Q: What is the target, and where is its site?

A: It is a bacterial HD domain-containing protein, possibly just one domain of it. The site is mostly helical, with some loop, and mixes nonpolar and charged side chains. Nothing is measured in a lab: structures and outcomes alike are computed by a model that judges each interface.

Q: These are the starting sequences.

Target: MEELIQKLENFIREKNVEADHMLRTGSWLKQLSQKSDDTFYIAAICHDIERCFPLRDGEVKPAKTGDDQLDGEYLTWHGKRSAEFTEQLLRKHGFDNEKEIEKIKTLIAEHDLGGTAERDLMRDADSISLLENNIPVFIKEGRDENELKEKVISEFKRLSSEKARGFAKPFYEKLFKELSHS

Binder, a 63-residue minibinder with two helices: VTLEELMRAYDILEQAYRNFSAAERDARSGSPEAQERLKKAKEEYEKARSEFLKALEEYWKSQ

Each step mutates the reference, meaning the best design so far. What does Trp60His, in the binder's second helix, do?

A: It ranks worse. Histidine is smaller and more polar than tryptophan, but the model cannot place either version reliably on the target, so no contact explains the drop.

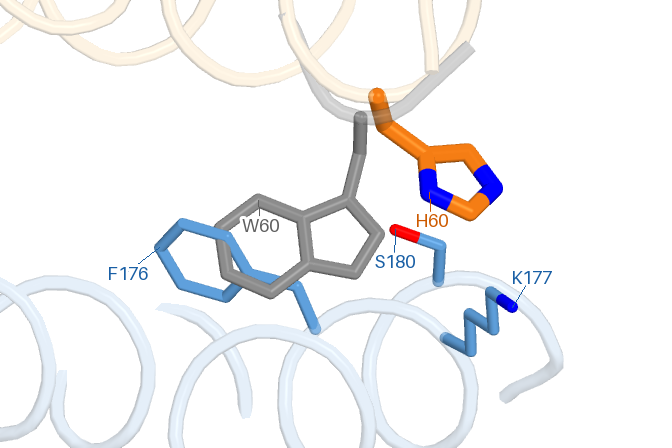
Trp60His near the target's Phe176, Lys177 and Ser180, with the old binder overlaid on the new pose, the old side chain gray, the new one orange and target residues blue. The close-ups each come from a single predicted structure, whose polar contacts are dashed; a bond that most other predictions lack is treated as absent in the text.

Q: What about Tyr10His and Tyr17Val in the first helix, with Phe52Glu in the second?

A: Together they rank worse. Large aromatic rings give way to smaller or charged groups, which may remove useful packing surface, though the binder's placement stays uncertain.

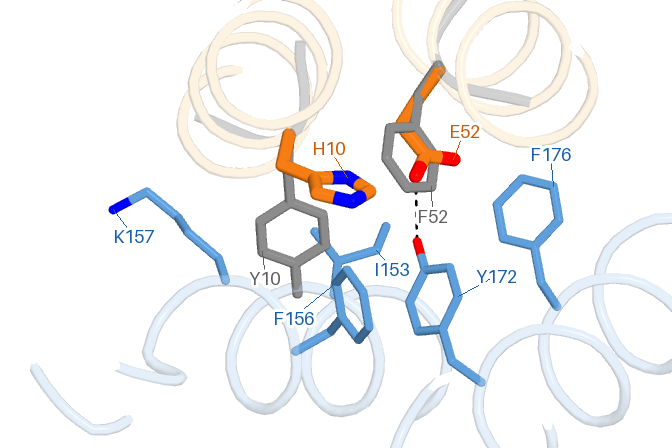
Tyr10His and Phe52Glu near the target's Ile153, Phe156, Lys157, Tyr172 and Phe176, with the old binder overlaid on the new pose.

Q: And Leu3Lys near the N-terminus, with Leu56His and Gln63His toward the other end?

A: This also ranks worse. Both leucines become polar, but without a settled position on the target, no single mutation can be blamed.

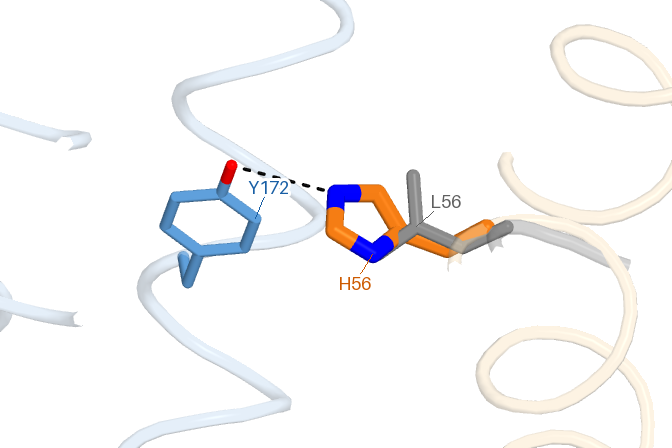
Leu56His near the target's Tyr172, with the old binder overlaid on the new pose.

Q: How does Trp60Pro fare?

A: It ranks worse. Proline removes the large ring and tends to disrupt helices, either of which could matter. There are still no trustworthy contacts to compare.

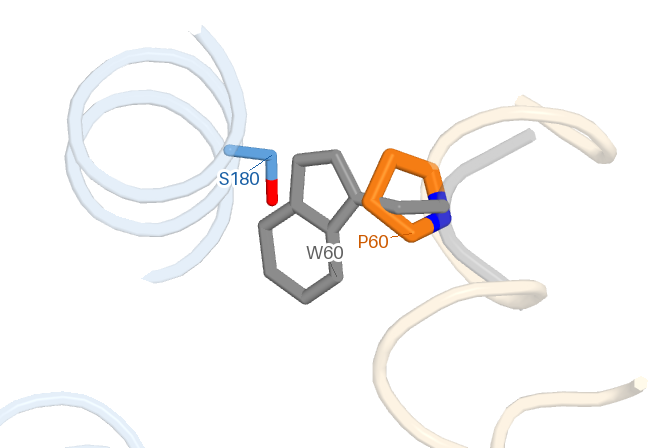
Trp60Pro near the target's Ser180, with the old binder overlaid on the new pose.

Q: What follows from Asp11Gln and Glu14Arg in the first helix, plus Tyr59Phe in the second?

A: The variant ranks worse, so the starting design remains the reference. It gives up two negative charges and a hydroxyl, but its docking is too uncertain to show which matters.

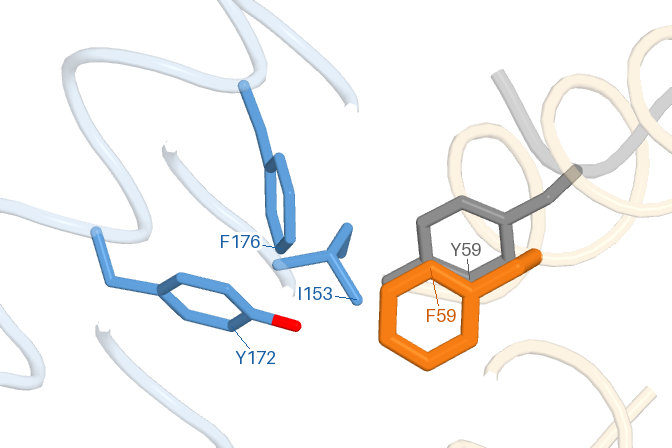
Tyr59Phe beside the target's Ile153, Tyr172 and Phe176.

Q: What does Glu24Arg, in the first helix, do?

A: It ranks better and becomes the reference. The model now settles on a position for the binder, yet Arg24 has no consistent contact with the target. The charge reversal may act indirectly, through the binder's helices or its overall charge.

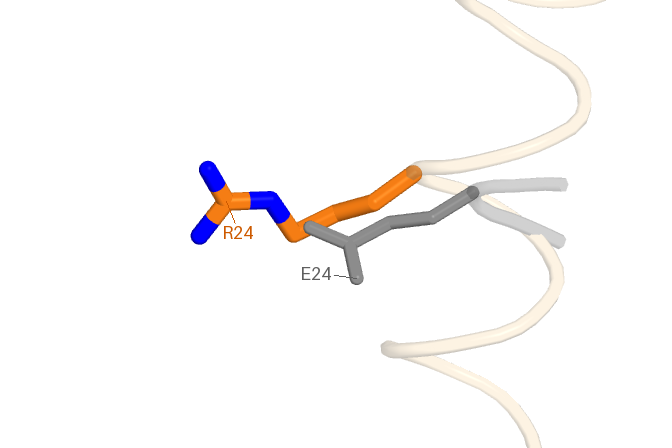
Glu24Arg, with no target residue close enough to draw.

Q: And Ser21Asn, a turn earlier in that helix?

A: That ranks worse. Ser21 makes no lasting contact, while the longer asparagine grazes the target's Leu70. The binder's Tyr17 also loses its hydrogen bond to the target's Asp71, which may cost more than the glancing contact offers.

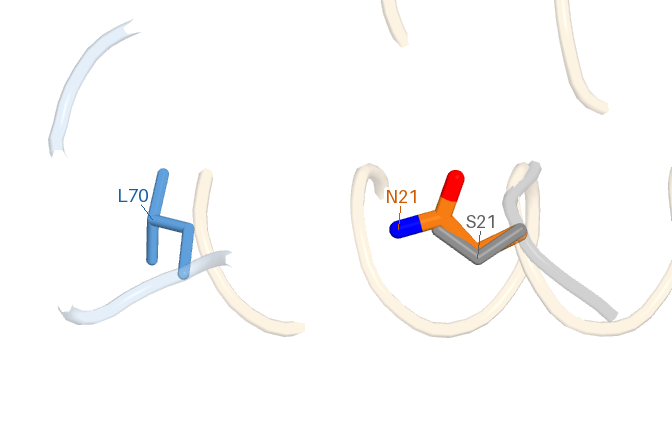
Ser21Asn beside the target's Leu70.

Q: What happens with Tyr59Met?

A: It ranks worse, and the binder's placement becomes uncertain again. Tyr59 hydrogen-bonds to the target's Tyr172 and rests against its Phe176. Methionine has neither hydroxyl nor ring, so it probably suits this aromatic patch less well.

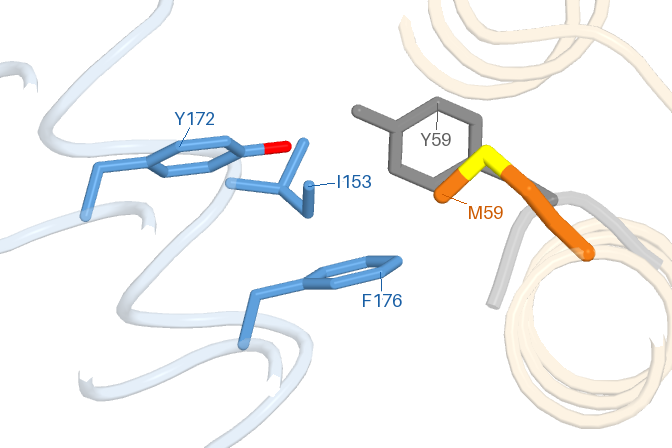
Tyr59Met beside the target's Ile153, Tyr172 and Phe176.

Q: How about Met7Phe, in the first helix, with Trp60Tyr?

A: The pair ranks better and is carried forward. Met7 lies against the target's Lys157, and the broad phenylalanine ring reaches the nonpolar Ile153 as well. Tyr60 keeps tryptophan's contacts with the target's Lys149, Phe176, Leu179 and Ser180, but lets go of Val152 and Ile153. Its hydrogen bonds change, now running to the target's Lys149 backbone and from its own backbone to Ser180.

Elsewhere, the binder's Leu56 and Tyr59 gain packing against the target's Glu150 and Ile153 respectively, while the binder's Tyr17 loses a hydrogen bond to the target's Thr65. This step cannot divide the credit between the mutations.

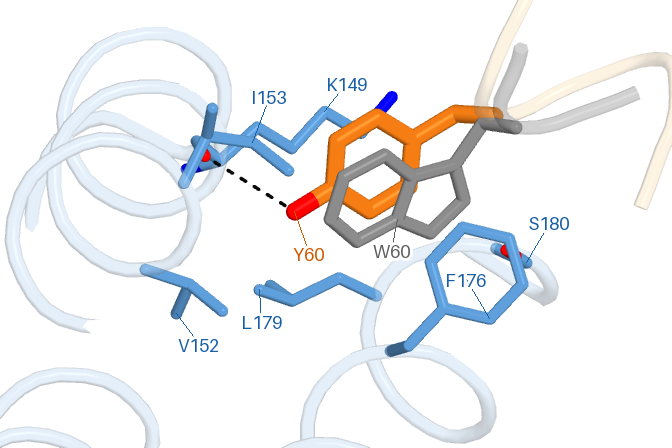
Trp60Tyr among the target's Lys149, Val152, Ile153, Phe176, Leu179 and Ser180.

Q: What do Phe7Gln and Tyr60Val do at the same positions?

A: They rank far worse, and the model no longer places the binder reliably. Glutamine is a polar substitute for the ring against the target's Ile153, and valine is much shorter than tyrosine and has no hydroxyl. Removing both rings plausibly leaves too little to anchor the binder.

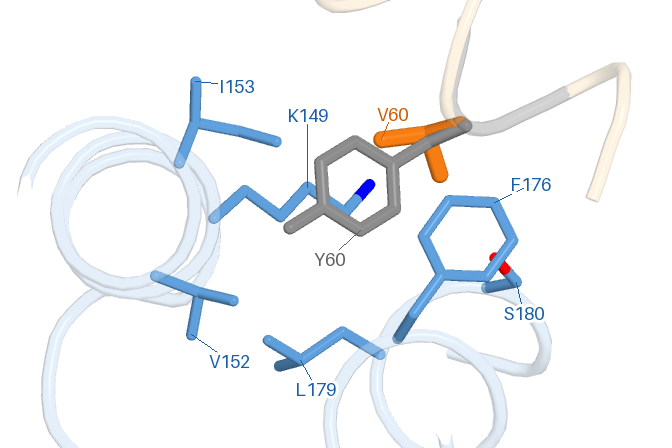
Tyr60Val, overlaid on the earlier design's pose, among the target's Lys149, Val152, Ile153, Phe176, Leu179 and Ser180.

Q: What does Ser21Asn do in the current reference?

A: This time it ranks about the same and is not kept. Neither side chain engages the target consistently. Its earlier penalty seems to depend on the rest of the binder.

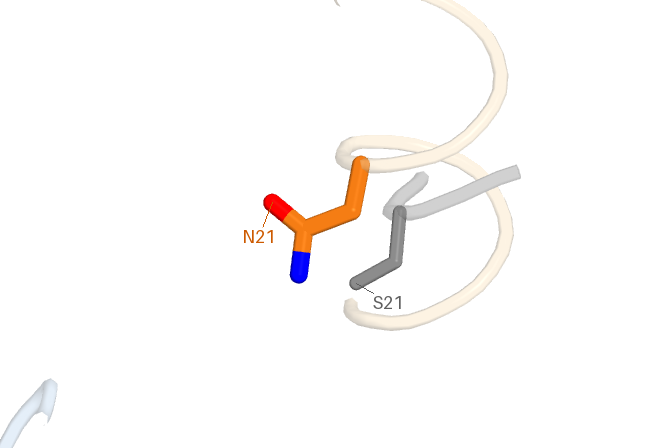
Ser21Asn, with no target residue near enough to draw.

Q: What about Tyr17His, with Glu43Ala and Leu53Met in the second helix?

A: This set ranks better and becomes the reference. His17 keeps tyrosine's packing against the target's Leu70 and adds a hydrogen bond to that residue's backbone, a job suited to a compact, polar ring. Leu53 only brushes the target's Glu150, whereas the flexible Met53 settles against Asn146. Position 43 stays out of the interface. Either new contact could contribute, but no mutation here is isolated.

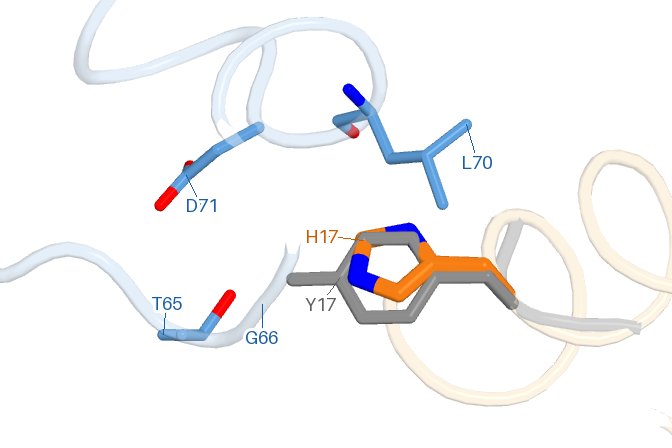
Tyr17His beside the target's Thr65, Gly66, Leu70 and Asp71.

Q: And Phe7Glu alone?

A: It ranks worse. Glu7 still lies against the target's Lys157 and forms a salt bridge with Arg165, but loses Ile153. The binder's Leu3 picks up the target's Phe156 and Tyr172. Those gains fall short, suggesting that nonpolar cover for Ile153 is worth more here than an ion pair.

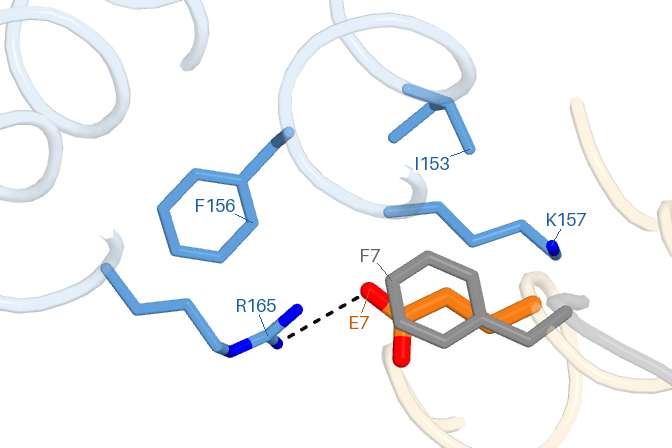
Phe7Glu beside the target's Ile153, Phe156, Lys157 and Arg165.

Q: How do Asp11Glu and Arg25Met in the first helix fare with Arg49Lys in the second?

A: They rank far worse, and the contacts do not explain why. Glu11 keeps aspartate's salt bridge to the target's Lys157 and adds packing there. Lys49 keeps arginine's bridge to the target's Glu150, and neither residue at position 25 holds a stable contact. Preserving charge pairs evidently does not guarantee a similar outcome.

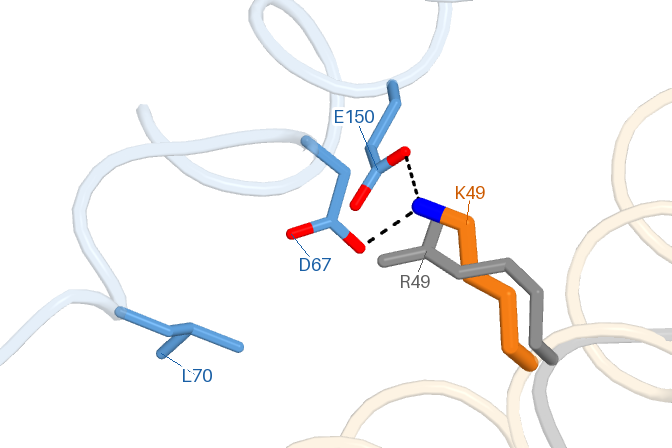
Arg49Lys near the target's Asp67, Leu70 and Glu150.

Q: What if Asp11Glu comes with Ser31Asp, in the binder's loop, and Glu57Asp, in its second helix?

A: That combination ranks worse. Glu11 rests against the target's Lys157 without the salt bridge, and the backbone of the binder's Tyr60 loses its hydrogen bond to the target's Ser180. Positions 31 and 57 have no regular target partners. The lost bonds may matter, but glutamate keeps its bridge in the previous step, so its extra length cannot be the whole explanation.

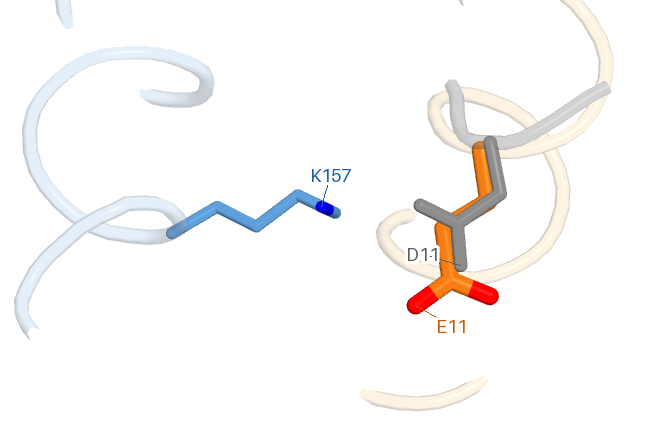
Asp11Glu beside the target's Lys157.

Q: What does Tyr60Trp do, restoring the starting residue?

A: It ranks better and becomes the reference. In this design both rings contact the target's Lys149, Ile153, Phe176, Leu179 and Ser180, but tryptophan also reaches Val152. It hydrogen-bonds to Ser180 and the Phe176 backbone, in place of the bonds made by Tyr60. The larger ring seems to fill this mostly nonpolar pocket more fully. That hints that Met7Phe drives the earlier paired gain, though the background differs.

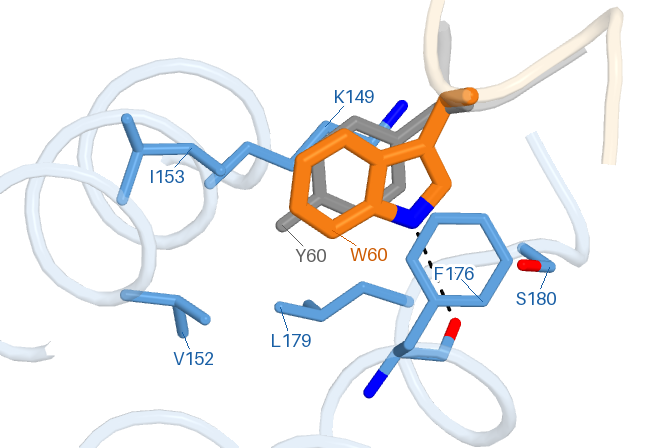
Tyr60Trp among the target's Lys149, Val152, Ile153, Phe176, Leu179 and Ser180.

Q: And Arg8Lys, Ser21Asn and Trp60Tyr together?

A: They rank worse. Position 8 has no persistent contact either way, and Asn21 only skims the target's Leu70 and Asp71. Tyr60 gives up the target's Val152 and Ile153 and the bond to the Phe176 backbone, bonding to the Lys149 backbone instead. Given the previous step, losing tryptophan is the likeliest cause.

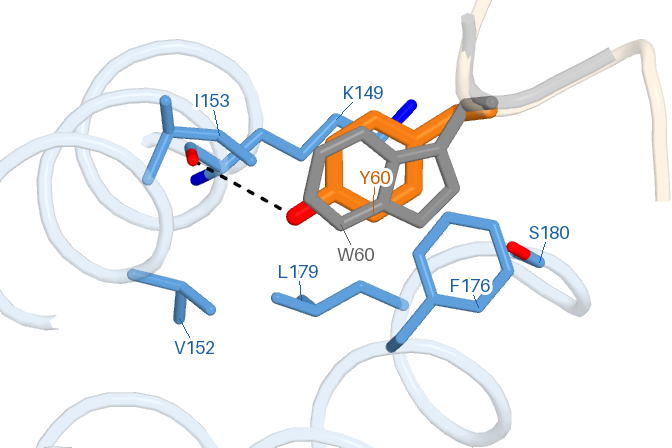
Trp60Tyr within the site formed by the target's Lys149, Val152, Ile153, Phe176, Leu179 and Ser180.

Q: Which design is best overall?

A: The one reached by Tyr60Trp. It ranks far better than the start, and its predicted interface is confident. It carries Met7Phe, Tyr17His, Glu24Arg, Glu43Ala and Leu53Met.

Final binder: VTLEELFRAYDILEQAHRNFSAARRDARSGSPEAQERLKKAKAEYEKARSEFMKALEEYWKSQ

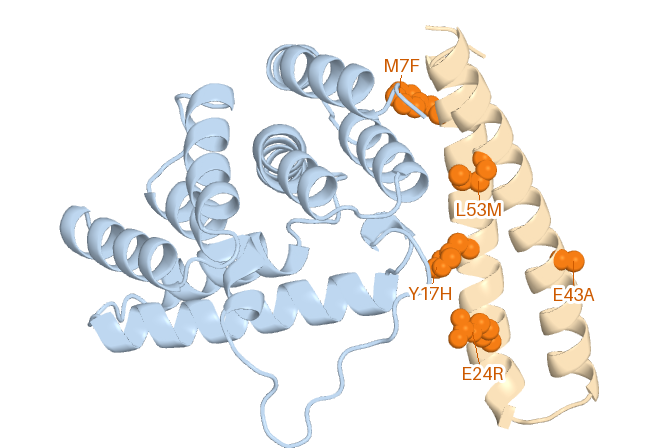
The final complex, with the target pale blue, the binder pale orange and side chains that differ from the start as orange spheres.

Q: What does this target want from a binder?

A: The predictions favor aromatic side chains over the target's nonpolar patch. Binder position 60 prefers tryptophan, in the pocket lined by Val152, Ile153, Phe176 and Leu179. Position 59 suits tyrosine, meeting the target's Tyr172 and Phe176, and position 7 suits phenylalanine, over its Ile153 and Lys157. The binder's Leu6, Phe52, Met53 and Leu56 extend this packing.

Around the target's Leu70, the predictions favor rings that can hydrogen-bond: in the final model, the binder's Tyr10 bonds to Asp67, and its His17 to Thr65, Asp71 and the Leu70 backbone. The binder's Asp11, Arg25 and Arg49 form salt bridges with the target's Lys157, Glu73 and Glu150 respectively, though none is tested alone. Arginine is favored over glutamate at binder position 24, for reasons the contacts do not reveal.

The predictions argue against shrinking binder residue 60, putting methionine at 59 or a polar side chain at 7, and assuming that like-charged swaps are harmless. Asparagine at 21 offers no predicted benefit.